The binder, a 70-residue helical miniprotein, covers a patch of adenosylcobinamide kinase where aromatic and aliphatic side chains from neighbouring helices meet several loops, with polar groups along the edges. All structures and binding outcomes here are computed predictions, not measurements.

Target: MLTFVCGGVRSGKSNWGEKAAEKLRRADGKLIYLATAQPSDEEMKNRILLHQRERQAKCAEWTTIEQSVKLDACADFLRNHDILFLDCLTTWLSNEMFIDFNRQLQPKDIKRRIIAAVAALERACNHVIIISNDLFHEPIPHDKHVYRYIRVLGELHQYFVHHAKTAVKMEAGRPVVMKGEVLR

Starting binder: MNLLELKREIVRVAMEILASAQSKEQKIRIFKLLIRFMELAGSAETEEEAREILREARRKREEVRAENAS

This is the structural model for those sequences.
Amino acid sequence: MLTFVCGGVRSGKSNWGEKAAEKLRRADGKLIYLATAQPSDEEMKNRILLHQRERQAKCAEWTTIEQSVKLDACADFLRNHDILFLDCLTTWLSNEMFIDFNRQLQPKDIKRRIIAAVAALERACNHVIIISNDLFHEPIPHDKHVYRYIRVLGELHQYFVHHAKTAVKMEAGRPVVMKGEVLR
Amino acid sequence: MNLLELKREIVRVAMEILASAQSKEQKIRIFKLLIRFMELAGSAETEEEAREILREARRKREEVRAENAS
Repeated sequence: MLTFVCGGVRSGKSNWGEKAAEKLRRADGKLIYLATAQPSDEEMKNRILLHQRERQAKCAEWTTIEQSVKLDACADFLRNHDILFLDCLTTWLSNEMFIDFNRQLQPKDIKRRIIAAVAALERACNHVIIISNDLFHEPIPHDKHVYRYIRVLGELHQYFVHHAKTAVKMEAGRPVVMKGEVLR
Repeated sequence: MNLLELKREIVRVAMEILASAQSKEQKIRIFKLLIRFMELAGSAETEEEAREILREARRKREEVRAENAS
């Protein structure tokens, strides 16, 4: 099953998603944190993400996996009772768009690969929680690659809201239900 | 500037950096930086937060300008 959580960087989406994972956890299942940031990412990203990973890796309840692309490969580490916390879709999409920088890459092919990878992860564990971000893009940027990223991300957000059992937008620490029910 | 104007300026500065890229490798790095600034601008709830993000965007612009000058 899938839970999709979106919102701003400081909206409380990670905290809400972690609490949701803890509520879904079975006694014989693990909490798996999937970090999508690359080691070669910008210095600012590295400092923030690296500190978060180190804190989570030290938590006795969470196991950390680092994977930036082709996330379906992580299925081999998953068991049926595990909960997967995927952080995050926006970073994952940017990674996928740049592993194949050749001109033959089609937007719908990238979208299909991500959807298929999520489906494989859902089959390999009990529940997948995907964290994503909203982007500010007013006015719409005049770069073809930037426009394409924004369009693919928007289409993925629409797909995951439709496909998920629960979809939530976080606003100032409050969940706004987009689909399903907020589990208590 | 108000919050919305600051958010627009953050993205405008990031797009300026992208337009100044002189290599494929540099363009890829700056594209990821731009996505991050769009995320940060989207999350800013106060003018103070947005001004901090704008200062970081301007700092990155100077870094790229220095790279391009060497």

Each design makes swaps in the incumbent, the best binder so far.

## Design 1

Q: Is Met15His+Ile35Leu predicted to bind more strongly than the starting binder?

A: No, it appears comparable. Binder His15, on helix 1, keeps methionine's contact with target Pro141 but loses Asp143. On helix 2, Leu35 rests against target Tyr149 as isoleucine did, plausibly because the two are similarly sized and nonpolar.

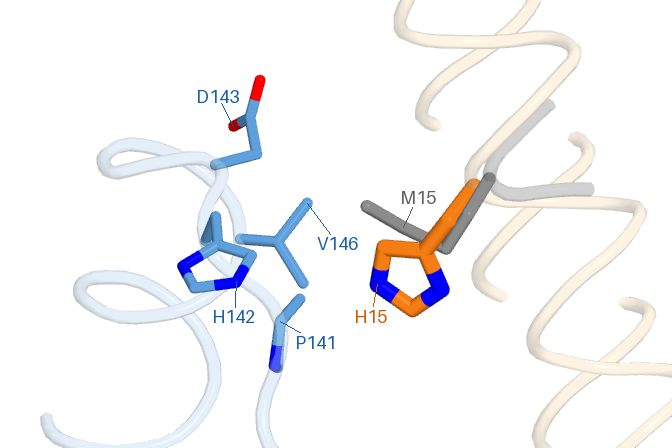
Met15His near target Pro141, His142, Asp143 and Val146, with the old side chain gray, the new orange and target residues blue. The close-ups each come from a single predicted structure, whose polar contacts are dashed; the text follows the consensus of the predictions, so the two can differ.

## Design 2

Q: Does Arg29Lys+Phe37Tyr weaken predicted binding?

A: No, it looks unaffected. Both helix 2 swaps are conservative, and neither position touches the target consistently before or after.

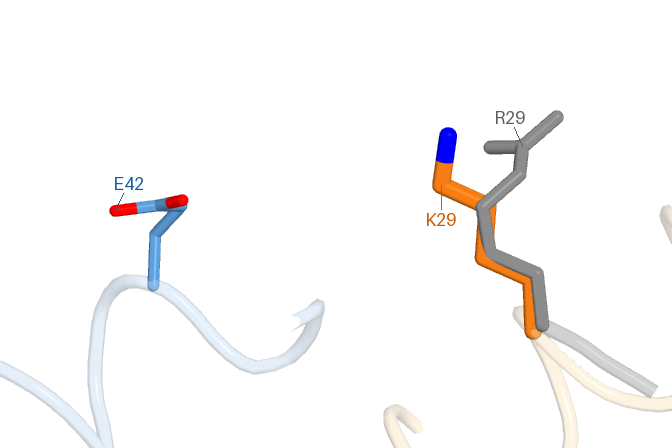
Arg29Lys with target Glu42.

## Design 3

Q: Suppose I am considering ordering Lys24Arg+Leu34Pro. Should it bind better or worse than the incumbent?

A: Worse; predicted binding drops. Binder Arg24 trades packing on target Phe101 for a hydrogen bond to its backbone and contact with Gln104. Pro34 only grazes target Val146, which leucine lay against. The binder shifts, and its Phe31 loses target Val146 and Tyr149. Proline may distort helix 2, though the swaps are not tested separately.

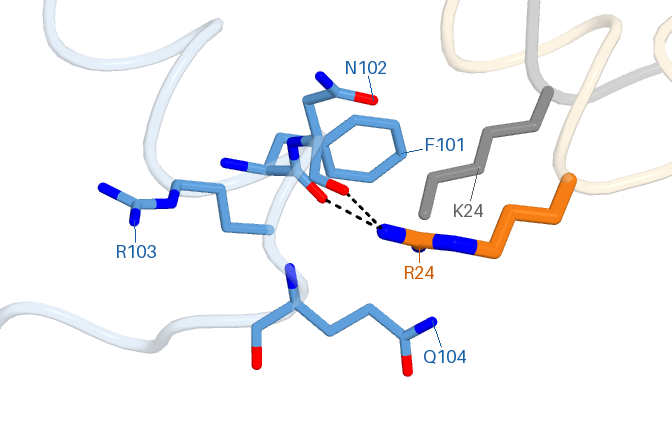
Lys24Arg beside target Phe101, Asn102, Arg103 and Gln104.

## Design 4

Q: Could Lys24Asn+Leu33Gln weaken the modelled interaction?

A: Unlikely; it is predicted to strengthen it, and this becomes the incumbent. Where lysine leaned on target Phe101, the short, polar Asn24 hydrogen-bonds to that residue's backbone and touches Asp100. Binder position 33 has no stable contact either way. The binder also moves, with helix 1 giving up contacts on target Phe136 as its Val11 meets Pro139 and Pro141. Neither swap can claim the gain alone.

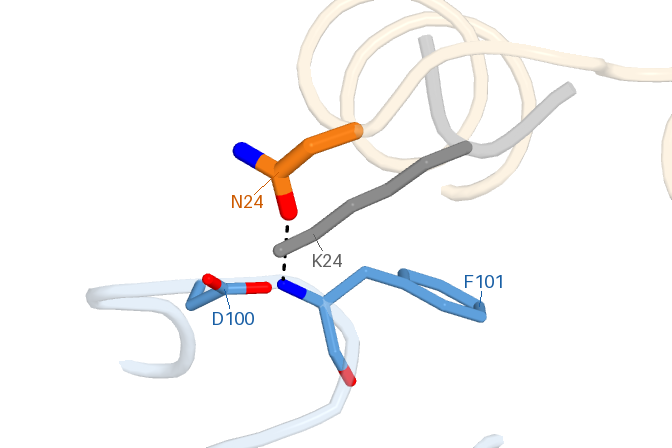
Lys24Asn beside target Asp100 and Phe101.

## Design 5

Q: If the incumbent acquires Phe37Leu+Leu40Phe, which way does predicted binding move?

A: Sharply downward. Binder Leu37 newly reaches target Met44, while Phe40 keeps leucine's contact with Val9 and adds Lys45, Ile48 and Leu49. These added contacts do not explain the decline; losing the ring at position 37 might disturb the binder's own packing.

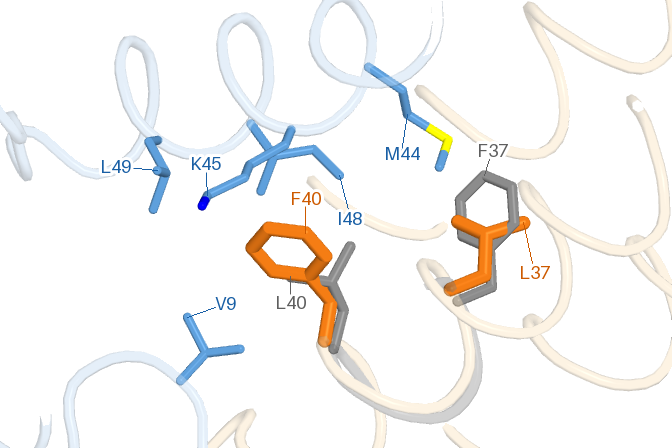
Leu40Phe and Phe37Leu with target Val9, Met44, Lys45, Ile48 and Leu49.

## Design 6

Q: Does Gly42Ala reduce computed binding?

A: Yes, greatly. Late in helix 2, binder Gly42 skims target His137, whereas alanine skims Asp134. Such faint contacts explain little, but the binder may need glycine's small size or backbone freedom beside this loop.

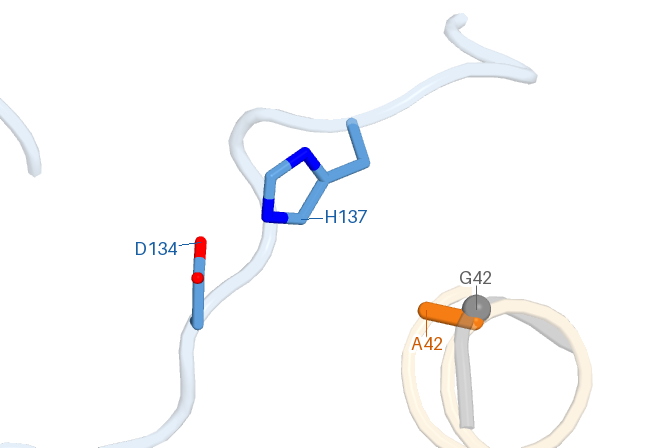
Gly42Ala near target Asp134 and His137.

## Design 7

Q: Is Met15Tyr predicted to bind the target more strongly?

A: No, it appears to bind far more weakly. Binder Tyr15 retains target Pro141 and loses Asp143. Histidine did the same in design 1 without an overall penalty, so the larger ring is a likelier culprit than the missing contact.

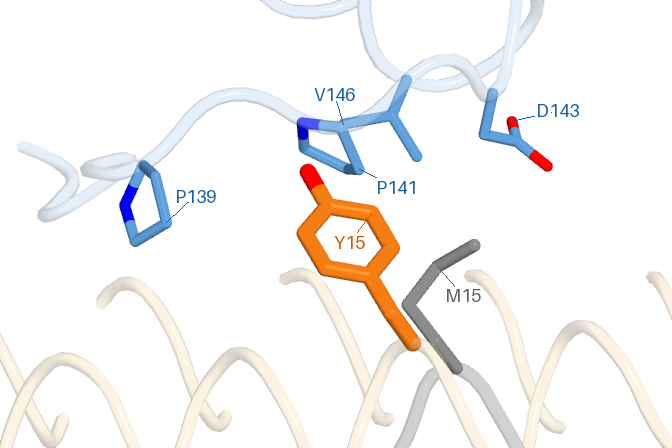
Met15Tyr near target Pro139, Pro141, Asp143 and Val146.

## Design 8

Q: Does Glu39Pro weaken binding in the model?

A: Yes, severely. Binder Pro39 still sits against target Asn133 and Leu135, but cannot make glutamate's hydrogen bonds to Thr90 and Asn133, and the binder shifts. Design 1 tolerated losing the Thr90 bond, so proline's strain on helix 2 probably contributes.

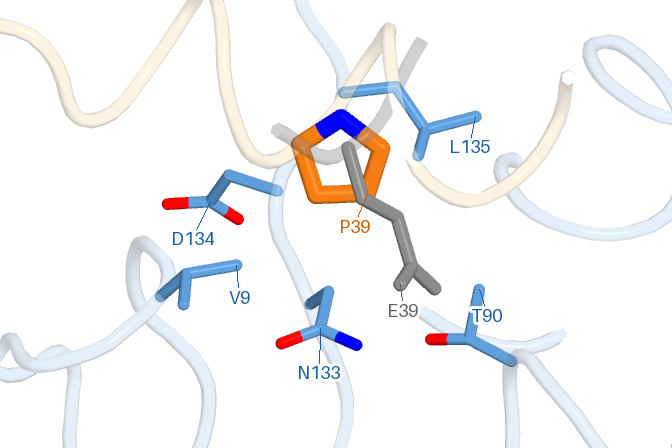
Glu39Pro among target Val9, Thr90, Asn133, Asp134 and Leu135.

## Design 9

Q: Before I order Val11Trp, is it expected to bind better or worse than the incumbent?

A: Much worse; predicted binding falls. Binder Val11 nestles against target Pro139 and Pro141, while tryptophan keeps only Pro141. Helix 2 also loses contacts, including binder Ile28 with target Phe98, suggesting that the bulky ring prevents close seating.

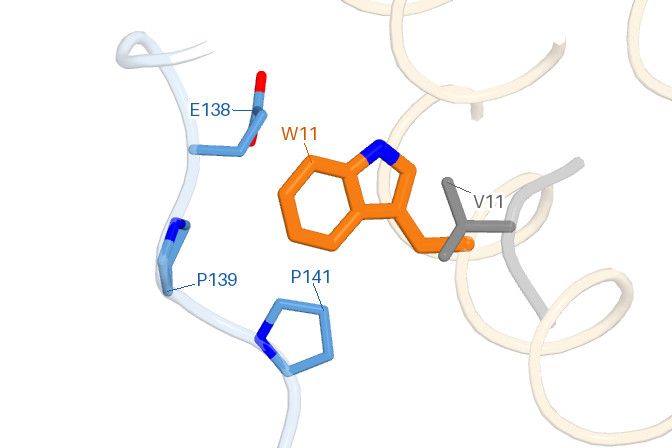
Val11Trp beside target Glu138, Pro139 and Pro141.

## Design 10

Q: Could Lys27Tyr weaken the predicted interaction?

A: Unlikely; it should strengthen it, and the swap is carried forward. On helix 2, binder Lys27 touches only target Phe101. Tyrosine adds Phe98, His145 and Asp143, and hydrogen-bonds to Asp143. A ring tipped with a hydroxyl seems well suited to an aromatic patch with an acidic edge. Helix 1 also regains its contacts with target Phe136.

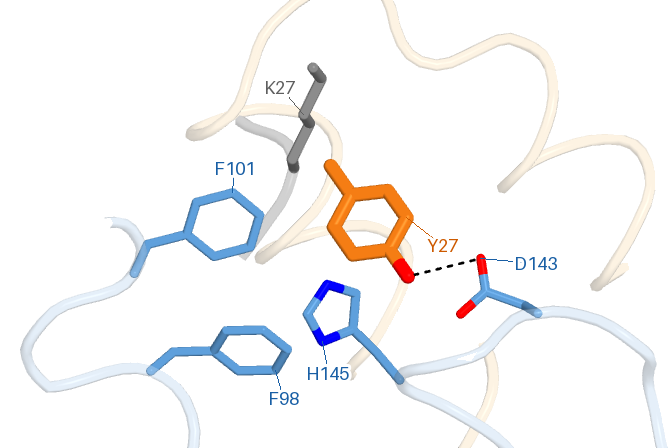
Lys27Tyr among target Phe98, Phe101, Asp143 and His145.

## Design 11

Q: Were the incumbent to gain Leu34Val+Ser43Leu, where would computed binding go?

A: Steeply downward, most likely. In the incumbent, binder Leu34 contacts target Val146, and Ser43 lies against Gly8 and Val9. The variant cannot be placed reliably, so its contacts are unknown. Leucine could crowd that loop, or valine could unsettle helix 2.

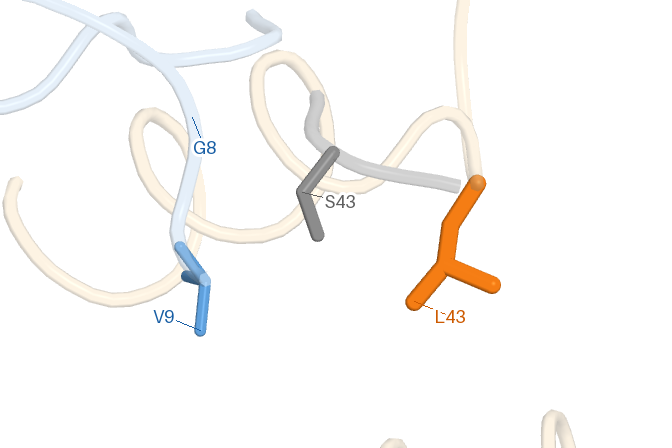
Ser43Leu near target Gly8 and Val9, with the variant laid onto the incumbent's pose.

## Design 12

Q: Does Asn24Gln+Leu34Glu reduce predicted binding?

A: Yes, it does. Binder Gln24 rests on target Phe101, as Asn24 does in the current incumbent, but Glu34 hardly reaches Val146. A charge beside that nonpolar side chain is a plausible cost, though the longer amide may share the blame.

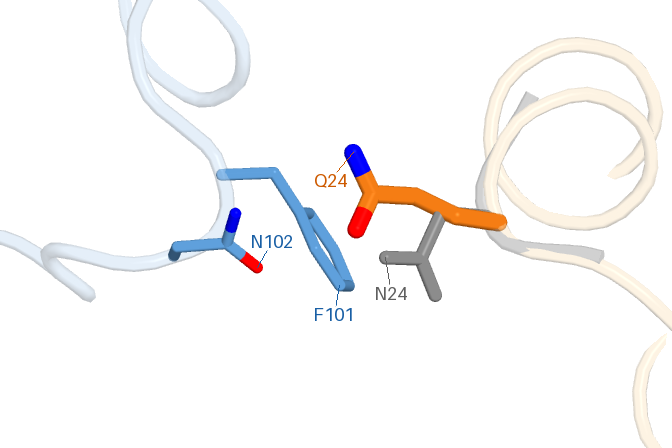
Asn24Gln beside target Phe101 and Asn102.

## Design 13

Q: Is Phe31Asn predicted to bind more strongly?

A: No, it appears far weaker, with no dependable placement on the target. Binder Phe31, midway along helix 2, spans target Phe98, His145, Val146 and Tyr149. A small polar amide presumably cannot fill this largely aromatic site.

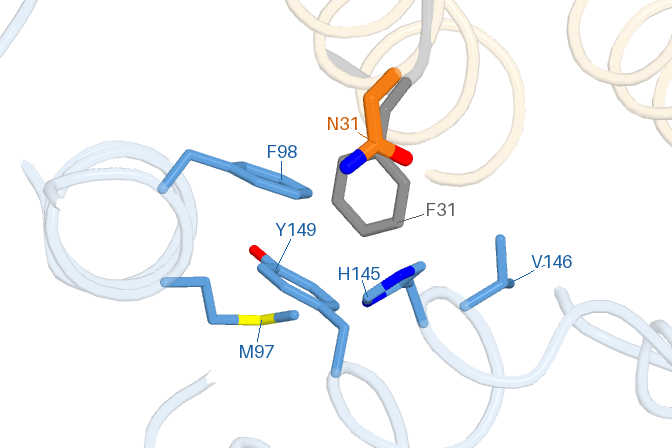
Phe31Asn among target Met97, Phe98, His145, Val146 and Tyr149, with the variant laid onto the incumbent's pose.

## Design 14

Q: Does Leu34Ala weaken modelled binding?

A: No, it looks unchanged, and the incumbent stays. Binder Ala34 loses target Val146, but binder Met15 and Met38 now reach it, perhaps compensating. The earlier declines involving position 34 therefore probably reflect the residues introduced or their companion swaps, rather than the mere absence of leucine.

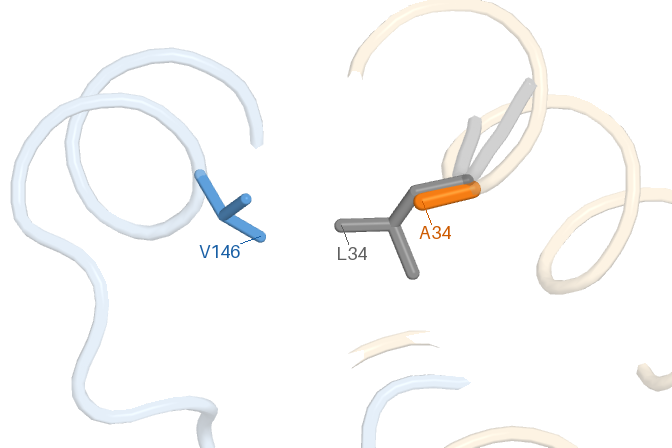
Leu34Ala beside target Val146.

## Design 15

Q: If I order Asn24Val, should I expect better or worse binding than the incumbent's?

A: Worse; computed binding declines. Both binder side chains lie against target Phe101, so the contacts offer no explanation. Valine's branched, nonpolar shape may fit this edge of the interface poorly.

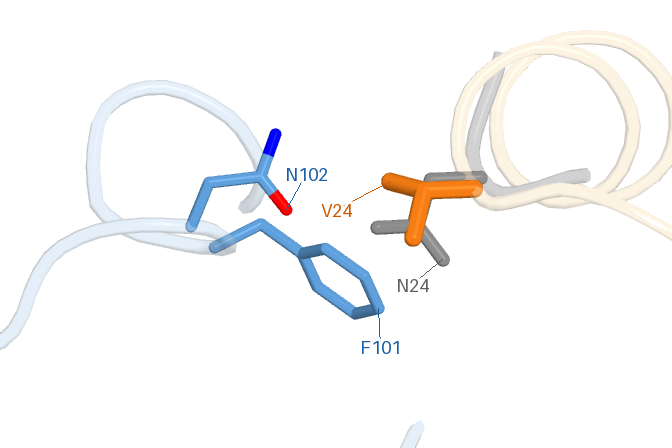
Asn24Val beside target Phe101 and Asn102.

## Design 16

Q: Could Asn24Lys+Leu40Tyr weaken the computed interaction?

A: Unlikely; it should stay similar, so the incumbent remains. Binder Lys24 keeps the contact with target Phe101, and Tyr40 keeps the one with Val9. Unless the swaps offset each other, asparagine is not essential at 24 and a ring is acceptable at 40, which also cautions against blaming Phe40 alone for design 5.

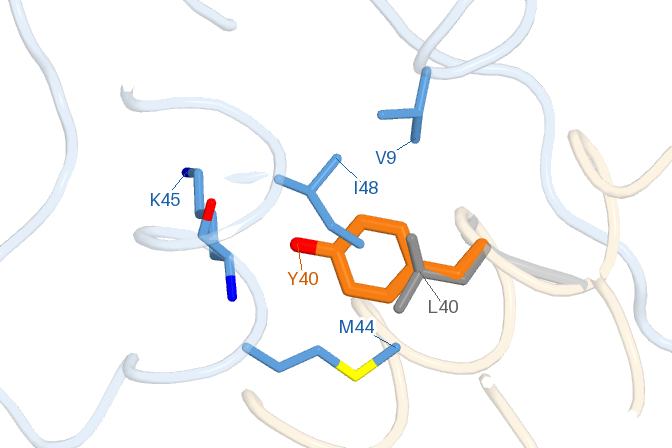
Leu40Tyr near target Val9, Met44, Lys45 and Ile48.

## What the target wants

The best binder is design 10, carrying Lys24Asn+Lys27Tyr+Leu33Gln. It is predicted to bind far better than the starting binder, with a confidently modelled interface.

Final binder: MNLLELKREIVRVAMEILASAQSNEQYIRIFKQLIRFMELAGSAETEEEAREILREARRKREEVRAENAS

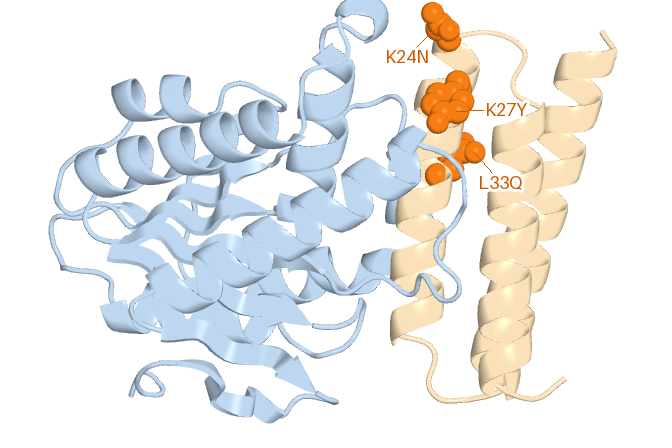
The final complex, with the target pale blue, the binder pale orange and side chains that differ from the start as orange spheres.

The predictions favor aromatic side chains on helix 2: binder Phe31 against target Phe98, His145, Val146 and Tyr149, and Tyr27 bridging the target's aromatic patch to Asp143. Nonpolar binder Ile28 and Ile35 flank them. Further along, binder Met38 makes a backbone hydrogen bond with target Phe136, and binder Glu39 supplies a polar partner for target Thr90. Helix 1 covers target Phe136 through Leu4, Lys7, Arg8 and Val11, although most of these positions go untested.

Beside the target's loops, the predictions favor modest size: valine at binder position 11, methionine or possibly histidine at 15, glycine at 42 and, less certainly, serine at 43. Position 24 appears to accept asparagine or lysine, and 34 leucine or alanine.

They disfavor large rings at binder positions 11 and 15, valine at 24, a small polar residue at 31, proline within helix 2 and possibly a charge at 34. Extra contacts alone do not ensure better predicted binding.